# Designing a Binder for the Ferric Uptake Regulation Protein from Clostridia

The target is the ferric uptake regulation protein from Clostridia, shown here as: MQTRGQKLTKQRLAIIRVLNESELPLTAEEIFLRVKEGNENTSLATVYRNLKNLVSAGLVVKSGLLDDKVQYRLQSAPHSHNLVCLGCHKVIQLSQCPLDCLTETIGQKEGFTVTEHRMELYGYCTDCGKKTAES
The starting binder is: SLSDEEWDEIDELLMEAFREISRKIRREGRISRRQVRRIVWRILARMPLSDEVVDDHVEVAMDFAIDFLNQ

Modelled complex:
Amino acid sequence: MQTRGQKLTKQRLAIIRVLNESELPLTAEEIFLRVKEGNENTSLATVYRNLKNLVSAGLVVKSGLLDDKVQYRLQSAPHSHNLVCLGCHKVIQLSQCPLDCLTETIGQKEGFTVTEHRMELYGYCTDCGKKTAES
Amino acid sequence: SLSDEEWDEIDELLMEAFREISRKIRREGRISRRQVRRIVWRILARMPLSDEVVDDHVEVAMDFAIDFLNQ
């Protein structure tokens, strides 16, 4: 049994805390400044090294650019939500998960932590007709 | 598995590499991956690190270099 999977360095925990408290993705420099305010024994090199480790571990993701600099955020559970038209076979990917509450409820009922899910609904787009009625 | 003191030493050396990378970018307006690798390898050679560990830190330095170039 590997007992060291929970051992996070002080520096990694500080980075996670900063990202958890932020409503927006942050650049490495922004993370450094906020970690430094709470932990005076850090450097920019320390932040970059630990971000690389956190990204490799799947706990942090690179999430866009600000002034051509990479921004980081905590990893959220991945989702895949598709509507498939049986007439023209186009696939529409939904941008927001309509099942967040349901997956949480099911996870709790089954004693299970849901990290990702896929949802595919089959039917007909407006152009292909009305094979399935929605109430 | 490196001690906390060994990781601190790596971070100090990596800051030295970052400073050298930034100076080269300021002077020349660009830097290549090969140049970043050369800097990181030379500086981290001061510790008895495996090739894999040193190359992992080349990738860390590349992330810094890309941000510093104002892409």
Every structure and every outcome described here is computed; none has been measured.

1. The mutations are W to Y at position 7, in the binder's helix 1, and H to Y at position 57, in its helix 3. Next to the starting binder, this design is predicted to bind the target better, so it becomes the current lead. W7 and H57 both lie against the target's R49. Y57 stays there, while Y7 keeps R49 and adds L8. Tyrosine, aromatic yet polar, plausibly suits a spot beside an arginine, though the two changes are not separated.

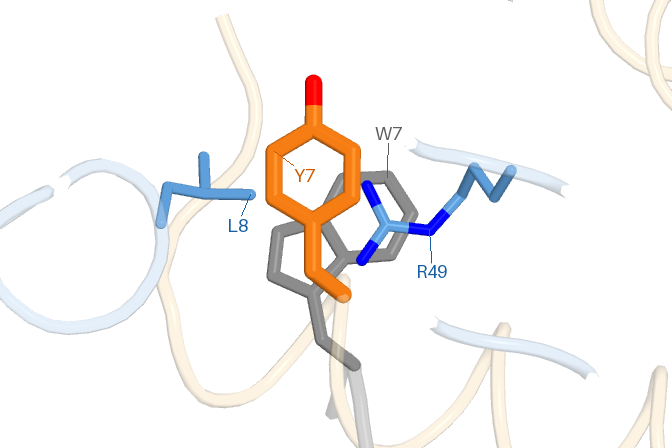
Close-up of W to Y at position 7, with the old side chain in gray, the new one in orange and the target's L8 and R49 in blue. In every panel, a dashed line is a polar contact in that particular model; the text follows the consensus of the predictions, so the two can differ.

2. Four mutations fall in helix 1: D to Q at position 8, L to T at 14, M to I at 15 and F to Y at 18. This variant is predicted to be strongly affinity-lowering, and the lead stays. In the lead, D8 forms a salt bridge with the target's K7, L14 makes slight contact with A45, M15 covers S43, L44 and A45, and F18 rests on A45 and Y48. The model cannot place the new side chains reliably. One likely factor is that glutamine has no charge to offer K7.

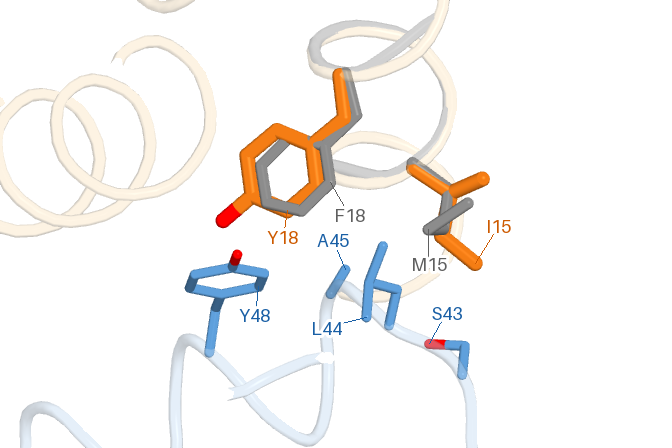
Close-up of M to I at position 15 and F to Y at position 18, laid onto the earlier design's pose, with the target's S43, L44, A45 and Y48.

3. The mutations are D to W at position 4, near the start of helix 1, and D to T at 56, D to N at 63 and I to N at 66, all in helix 3. The variant is predicted to bind the target far worse and is set aside. The whole pose changes. D4 had touched the target's G5; W4 instead meets K62, G64, L65 and V70. T56 trades K52 for K69, and N63 gives up Y48 and its salt bridge with K62 for a hydrogen bond to E29. Uncharged asparagine cannot replace that salt bridge, which may contribute.

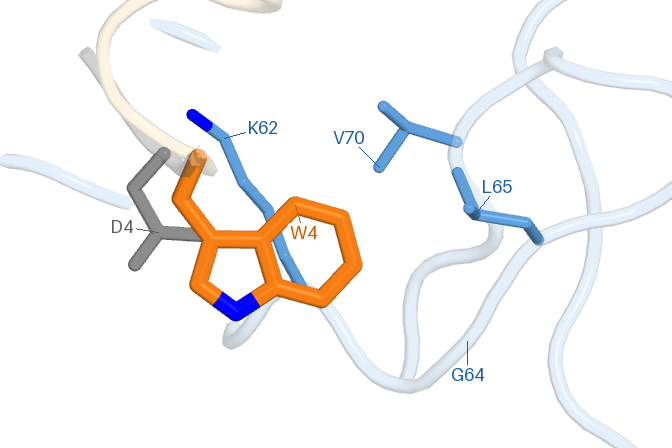
Close-up of D to W at position 4, with the old binder laid onto the new pose and the target's K62, G64, L65 and V70.

4. Helix 1 takes two mutations, Y to D at position 7 and I to V at position 10. In silico, the pair should lower affinity for the target by a large margin, so the lead is unchanged. Y7 touches the target's L8 and R49. D7 loses L8 but gains a salt bridge with R49, while position 10 only grazes R49 before and after. The new charge pair evidently does not compensate in the model, perhaps because aspartate lacks an aromatic ring.

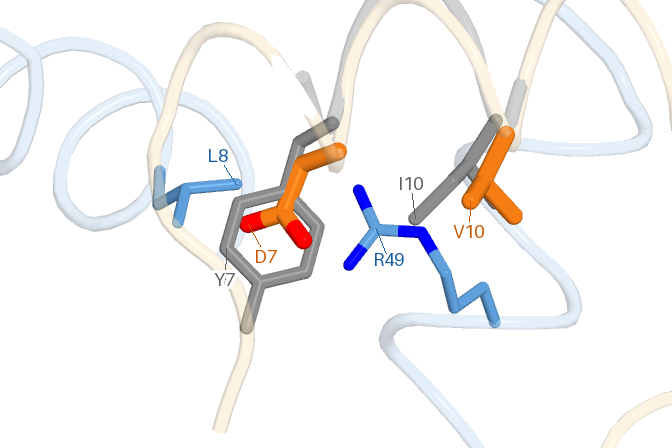
Close-up of Y to D at position 7 and I to V at position 10, with the target's L8 and R49.

5. The mutations are V to F at position 60, in helix 3, and Q to I at position 71, in the tail. Next to the current lead, this variant is predicted to bind the target far worse, and it is dropped. V60 sits against the target's Y48, R49 and K52; Q71 has only light contact with E29 and K69. Neither replacement is placed with confidence. Phenylalanine is much bulkier than valine and may be too large for this spot.

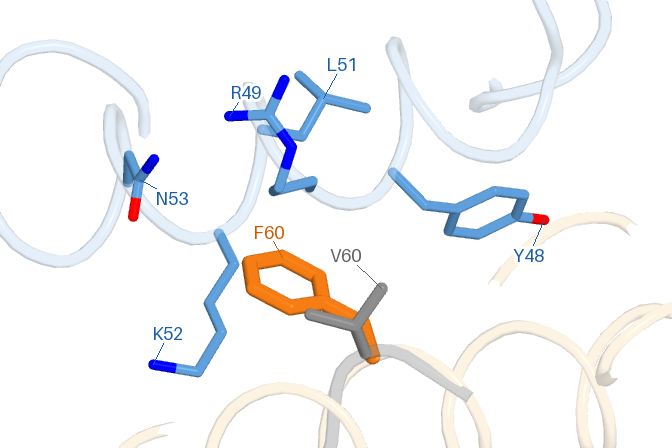
Close-up of V to F at position 60, laid onto the earlier design's pose, with the target's Y48, R49, L51, K52 and N53.

6. Helix 3 carries four mutations: Y to E at position 57, V to D at 60, D to M at 63 and I to K at 66. The variant is predicted to be strongly affinity-lowering, so the lead stands. Y57 had covered the target's R49, V60 had packed against Y48, R49 and K52, and D63 had touched Y48 and paired with K62. I66 had no lasting contact. The predicted interface is now too uncertain to read. Methionine carries no charge for K62, a probable part of the loss.

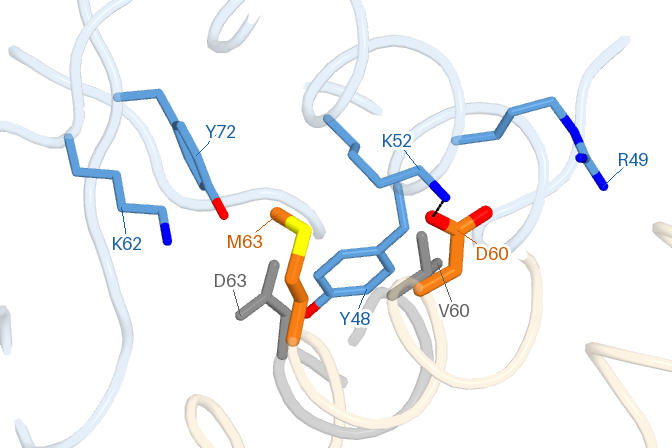
Close-up of V to D at position 60 and D to M at position 63, with the target's Y48, R49, K52, K62 and Y72.

7. The mutations are Y to F at position 7, in helix 1, and D to Y at position 67, in helix 3. This variant is predicted to bind the target far worse and is not carried forward. Y7 rests on the target's L8 and R49. D67 does more, with hydrogen bonds to Y48 and to the backbone of V70 and contact with K69. The new contacts cannot be trusted. Tyrosine lacks the negative charge that suits a place beside K69, a possible reason.

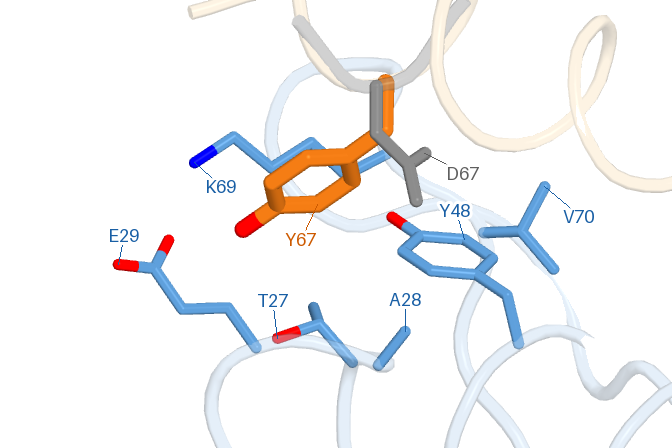
Close-up of D to Y at position 67, laid onto the earlier design's pose, with the target's T27, A28, E29, Y48, K69 and V70.

8. The mutations are L to M at position 14, in helix 1, and D to E at position 51, in helix 3. In silico, the pair should raise affinity for the target, and the design becomes the current lead. The direct contacts barely explain this: position 14 still only brushes the target's A45, and position 51 touches nothing steadily. Elsewhere, the binder's F18 gains L44 and its E59 gains K52. Those shifts may matter, but neither mutation can be given the credit.

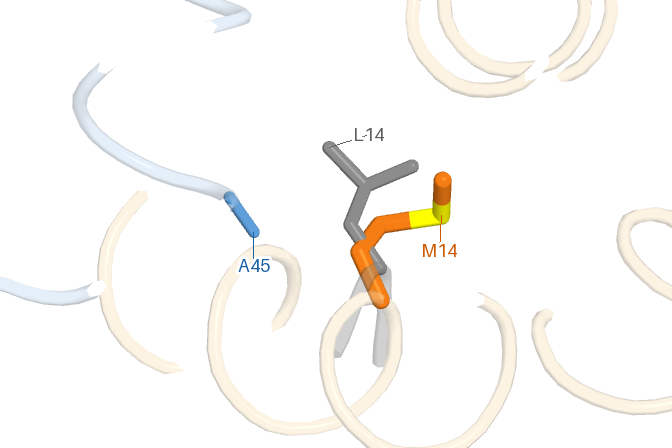
Close-up of L to M at position 14, with the target's A45.

9. The mutations are L to V at position 2, before helix 1; F to M at 18, in helix 1; and F to V at 64 and D to S at 67, both in helix 3. Next to the current lead, the variant is predicted to bind the target far worse, and it is rejected. L2 had no steady contact. F18 covered the target's L44, A45 and Y48, F64 met L44 and Y48, and D67 bonded to Y48 and V70. No dependable interface replaces these. Methionine and valine both lack an aromatic ring to set against Y48, which may hurt.

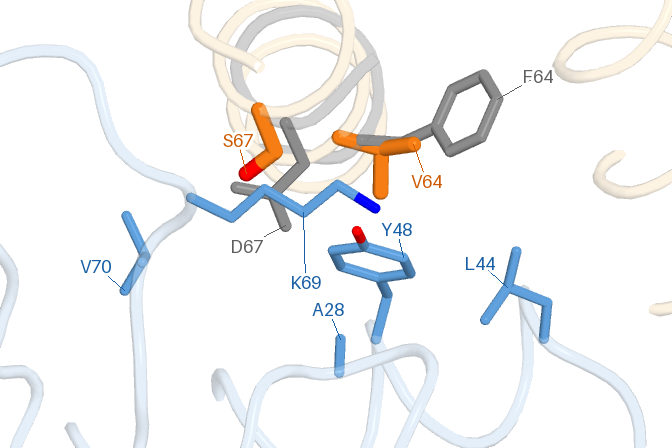
Close-up of D to S at position 67 and F to V at position 64, laid onto the earlier design's pose, with the target's A28, L44, Y48, K69 and V70.

10. The mutations are L to F at position 2, before helix 1, and Y to F at 7, D to H at 11 and F to D at 18, all within it. The variant is predicted to be strongly affinity-lowering, so the lead remains. D11 had hydrogen-bonded to the target's T46 and formed a salt bridge with R49, while F18 lay on L44, A45 and Y48. The replacements have no reliable placement. Aspartate at 18 would set a charge against largely nonpolar neighbors, a plausible source of trouble.

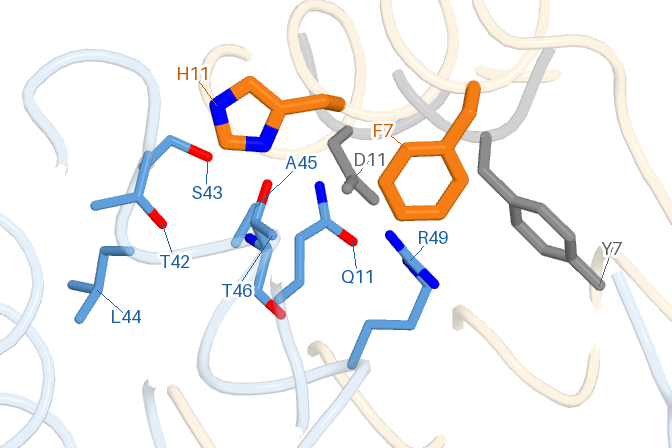
Close-up of D to H at position 11 and Y to F at position 7, laid onto the earlier design's pose, with the target's Q11, T42, S43, L44, A45, T46 and R49.

11. The mutations are Y to W at position 7 and M to L at 14, in helix 1, with V to I at 53 and I to E at 66, in helix 3. This variant is predicted to bind the target far worse, and the lead is kept. Y7 touches the target's R49 and M14 grazes A45; 53 and 66 have no steady contact. The first two mutations restore residues of the starting binder. With no trustworthy new pose, the contacts do not explain the size of the drop.

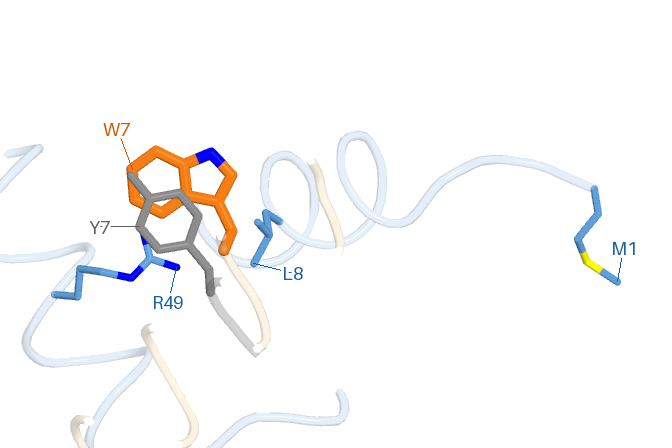
Close-up of Y to W at position 7, with the target's M1, L8 and R49.

12. The mutations are R to E at position 37, in helix 2, and D to L at 55, D to Q at 56 and F to V at 68, all in helix 3. In silico, the set should raise affinity for the target, so it becomes the current lead. None of the new residues touches the target steadily; only D56 had even grazed it, at K52. Elsewhere, the binder's D8 gains a hydrogen bond to Q11 and its Y57 gains one to R49. These may help, though how the mutations produce them is unclear.

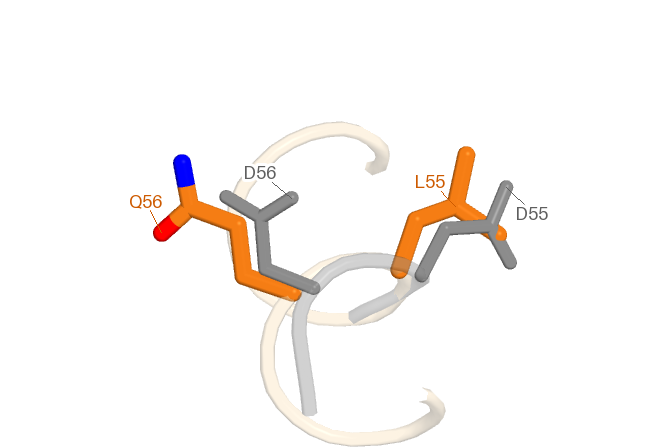
Close-up of D to Q at position 56 and D to L at position 55, with no target residue close enough to be drawn.

13. The mutations are M to G at position 15, in helix 1, and V to T at position 60, in helix 3. Next to the current lead, this variant is predicted to bind the target far worse, and it goes no further. M15 covers the target's S43, L44 and A45, whereas G15 only grazes A45. T60 keeps Y48 but loses R49, and the binder's D11 loses A45. Glycine has no side chain with which to cover this nonpolar patch, a likely contributor.

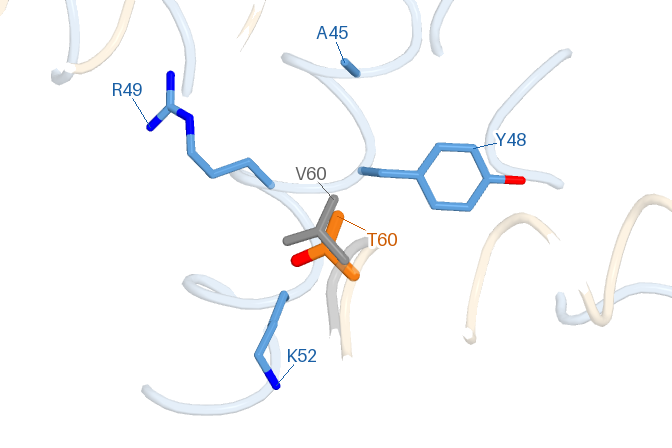
Close-up of V to T at position 60, with the target's A45, Y48, R49 and K52.

14. Helix 3 takes two mutations, D to E at position 63 and F to L at position 64. The variant is predicted to be strongly affinity-lowering, and the lead holds. D63 touches the target's Y48 and forms a salt bridge with K62; F64 lies on L44 and Y48. The new side chains cannot be located with confidence. Glutamate keeps the charge but is longer, and leucine is nonpolar but not aromatic, so size and ring may both count here.

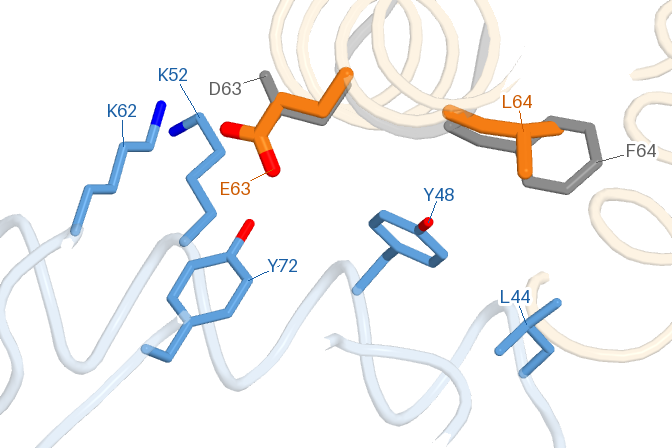
Close-up of D to E at position 63 and F to L at position 64, laid onto the earlier design's pose, with the target's L44, Y48, K52, K62 and Y72.

15. The mutations are D to E at position 11 and E to D at 12, in helix 1, E to Y at 59, in helix 3, and Q to R at 71, in the tail. This variant is predicted to bind the target far worse and is discarded. D11 holds the target's T46 and R49, E12 skims S43, E59 lies on K52 and Q71 on K69. The model offers no firm replacement contacts. Arginine at 71 would bring a positive charge near K69, which may be unfavorable.

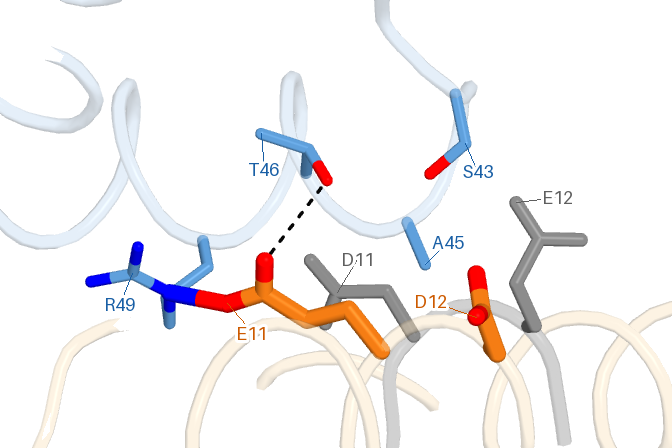
Close-up of D to E at position 11 and E to D at position 12, with the target's S43, A45, T46 and R49.

16. The mutations are D to G at position 8 and F to N at 18, in helix 1, and V to L at 60 and D to G at 67, in helix 3. In silico, the set should greatly lower affinity for the target, and the lead is retained. D8 had bonded to the target's Q11, F18 had covered L44, A45 and Y48, V60 had met Y48 and R49, and D67 had bonded to Y48 and V70. The new arrangement is unresolved. Glycine at 67 has no side chain to make D67's bonds, a probable part of the cost.

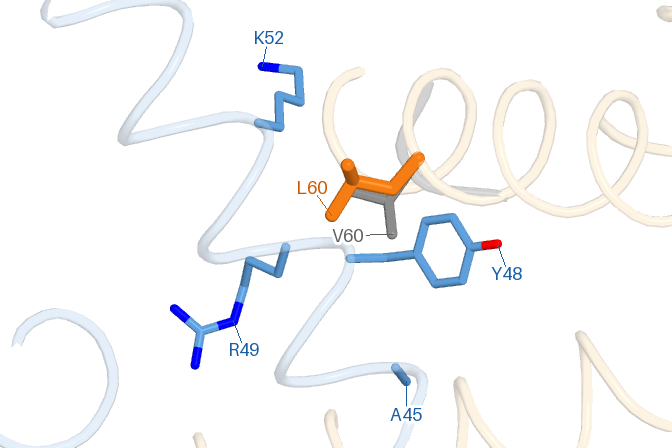
Close-up of V to L at position 60, laid onto the earlier design's pose, with the target's A45, Y48, R49 and K52.

17. The mutations are Y to F at position 7, in helix 1, and N to R at position 70, at the end of helix 3. Next to the current lead, the variant is predicted to bind the target worse, so it is not adopted. F7 still rests on the target's R49. R70 keeps its bond to the backbone of D68 and adds contacts with L66, D67 and K69, yet the binder's D8 loses its bond to Q11. That loss may outweigh the additions; phenylalanine also lacks tyrosine's hydroxyl.

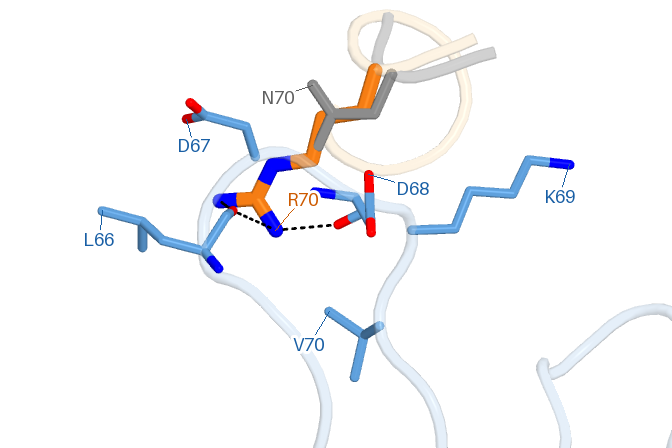
Close-up of N to R at position 70, with the target's L66, D67, D68, K69 and V70.

The best design overall is therefore the one from trial 12, predicted to bind far better than the starting binder. It combines the mutations of trials 1, 8 and 12.

Final design: SLSDEEYDEIDELMMEAFREISRKIRREGRISRRQVERIVWRILARMPLSEEVVLQYVEVAMDFAIDVLNQ

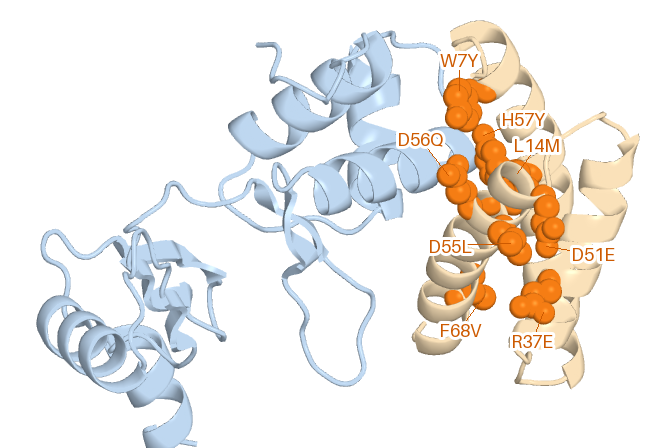
The whole final complex, with the target in pale blue, the binder in pale orange and the side chains that differ from the start as orange spheres.

What does this target want from a binder? The predictions favor an interface carried by helices 1 and 3. Around the target's L44, A45 and Y48, they favor nonpolar side chains: M15, F18 and F64, with compact V60 nearby. Around its basic residues they favor acids: D11 for R49, D63 for K62, and D67 beside K69, where it also bonds to Y48 and V70. Tyrosines at 7 and 57 suit R49.

The predictions warn against charge or lost bulk in the nonpolar patch, and against removing the acids. Even close substitutes, such as glutamate at 11 or 63, appear only in designs that fare far worse. Because every design changes several residues at once, these are lessons about combinations, not proof for any single position. The gains from mutations at positions with little or no target contact also remain largely unexplained.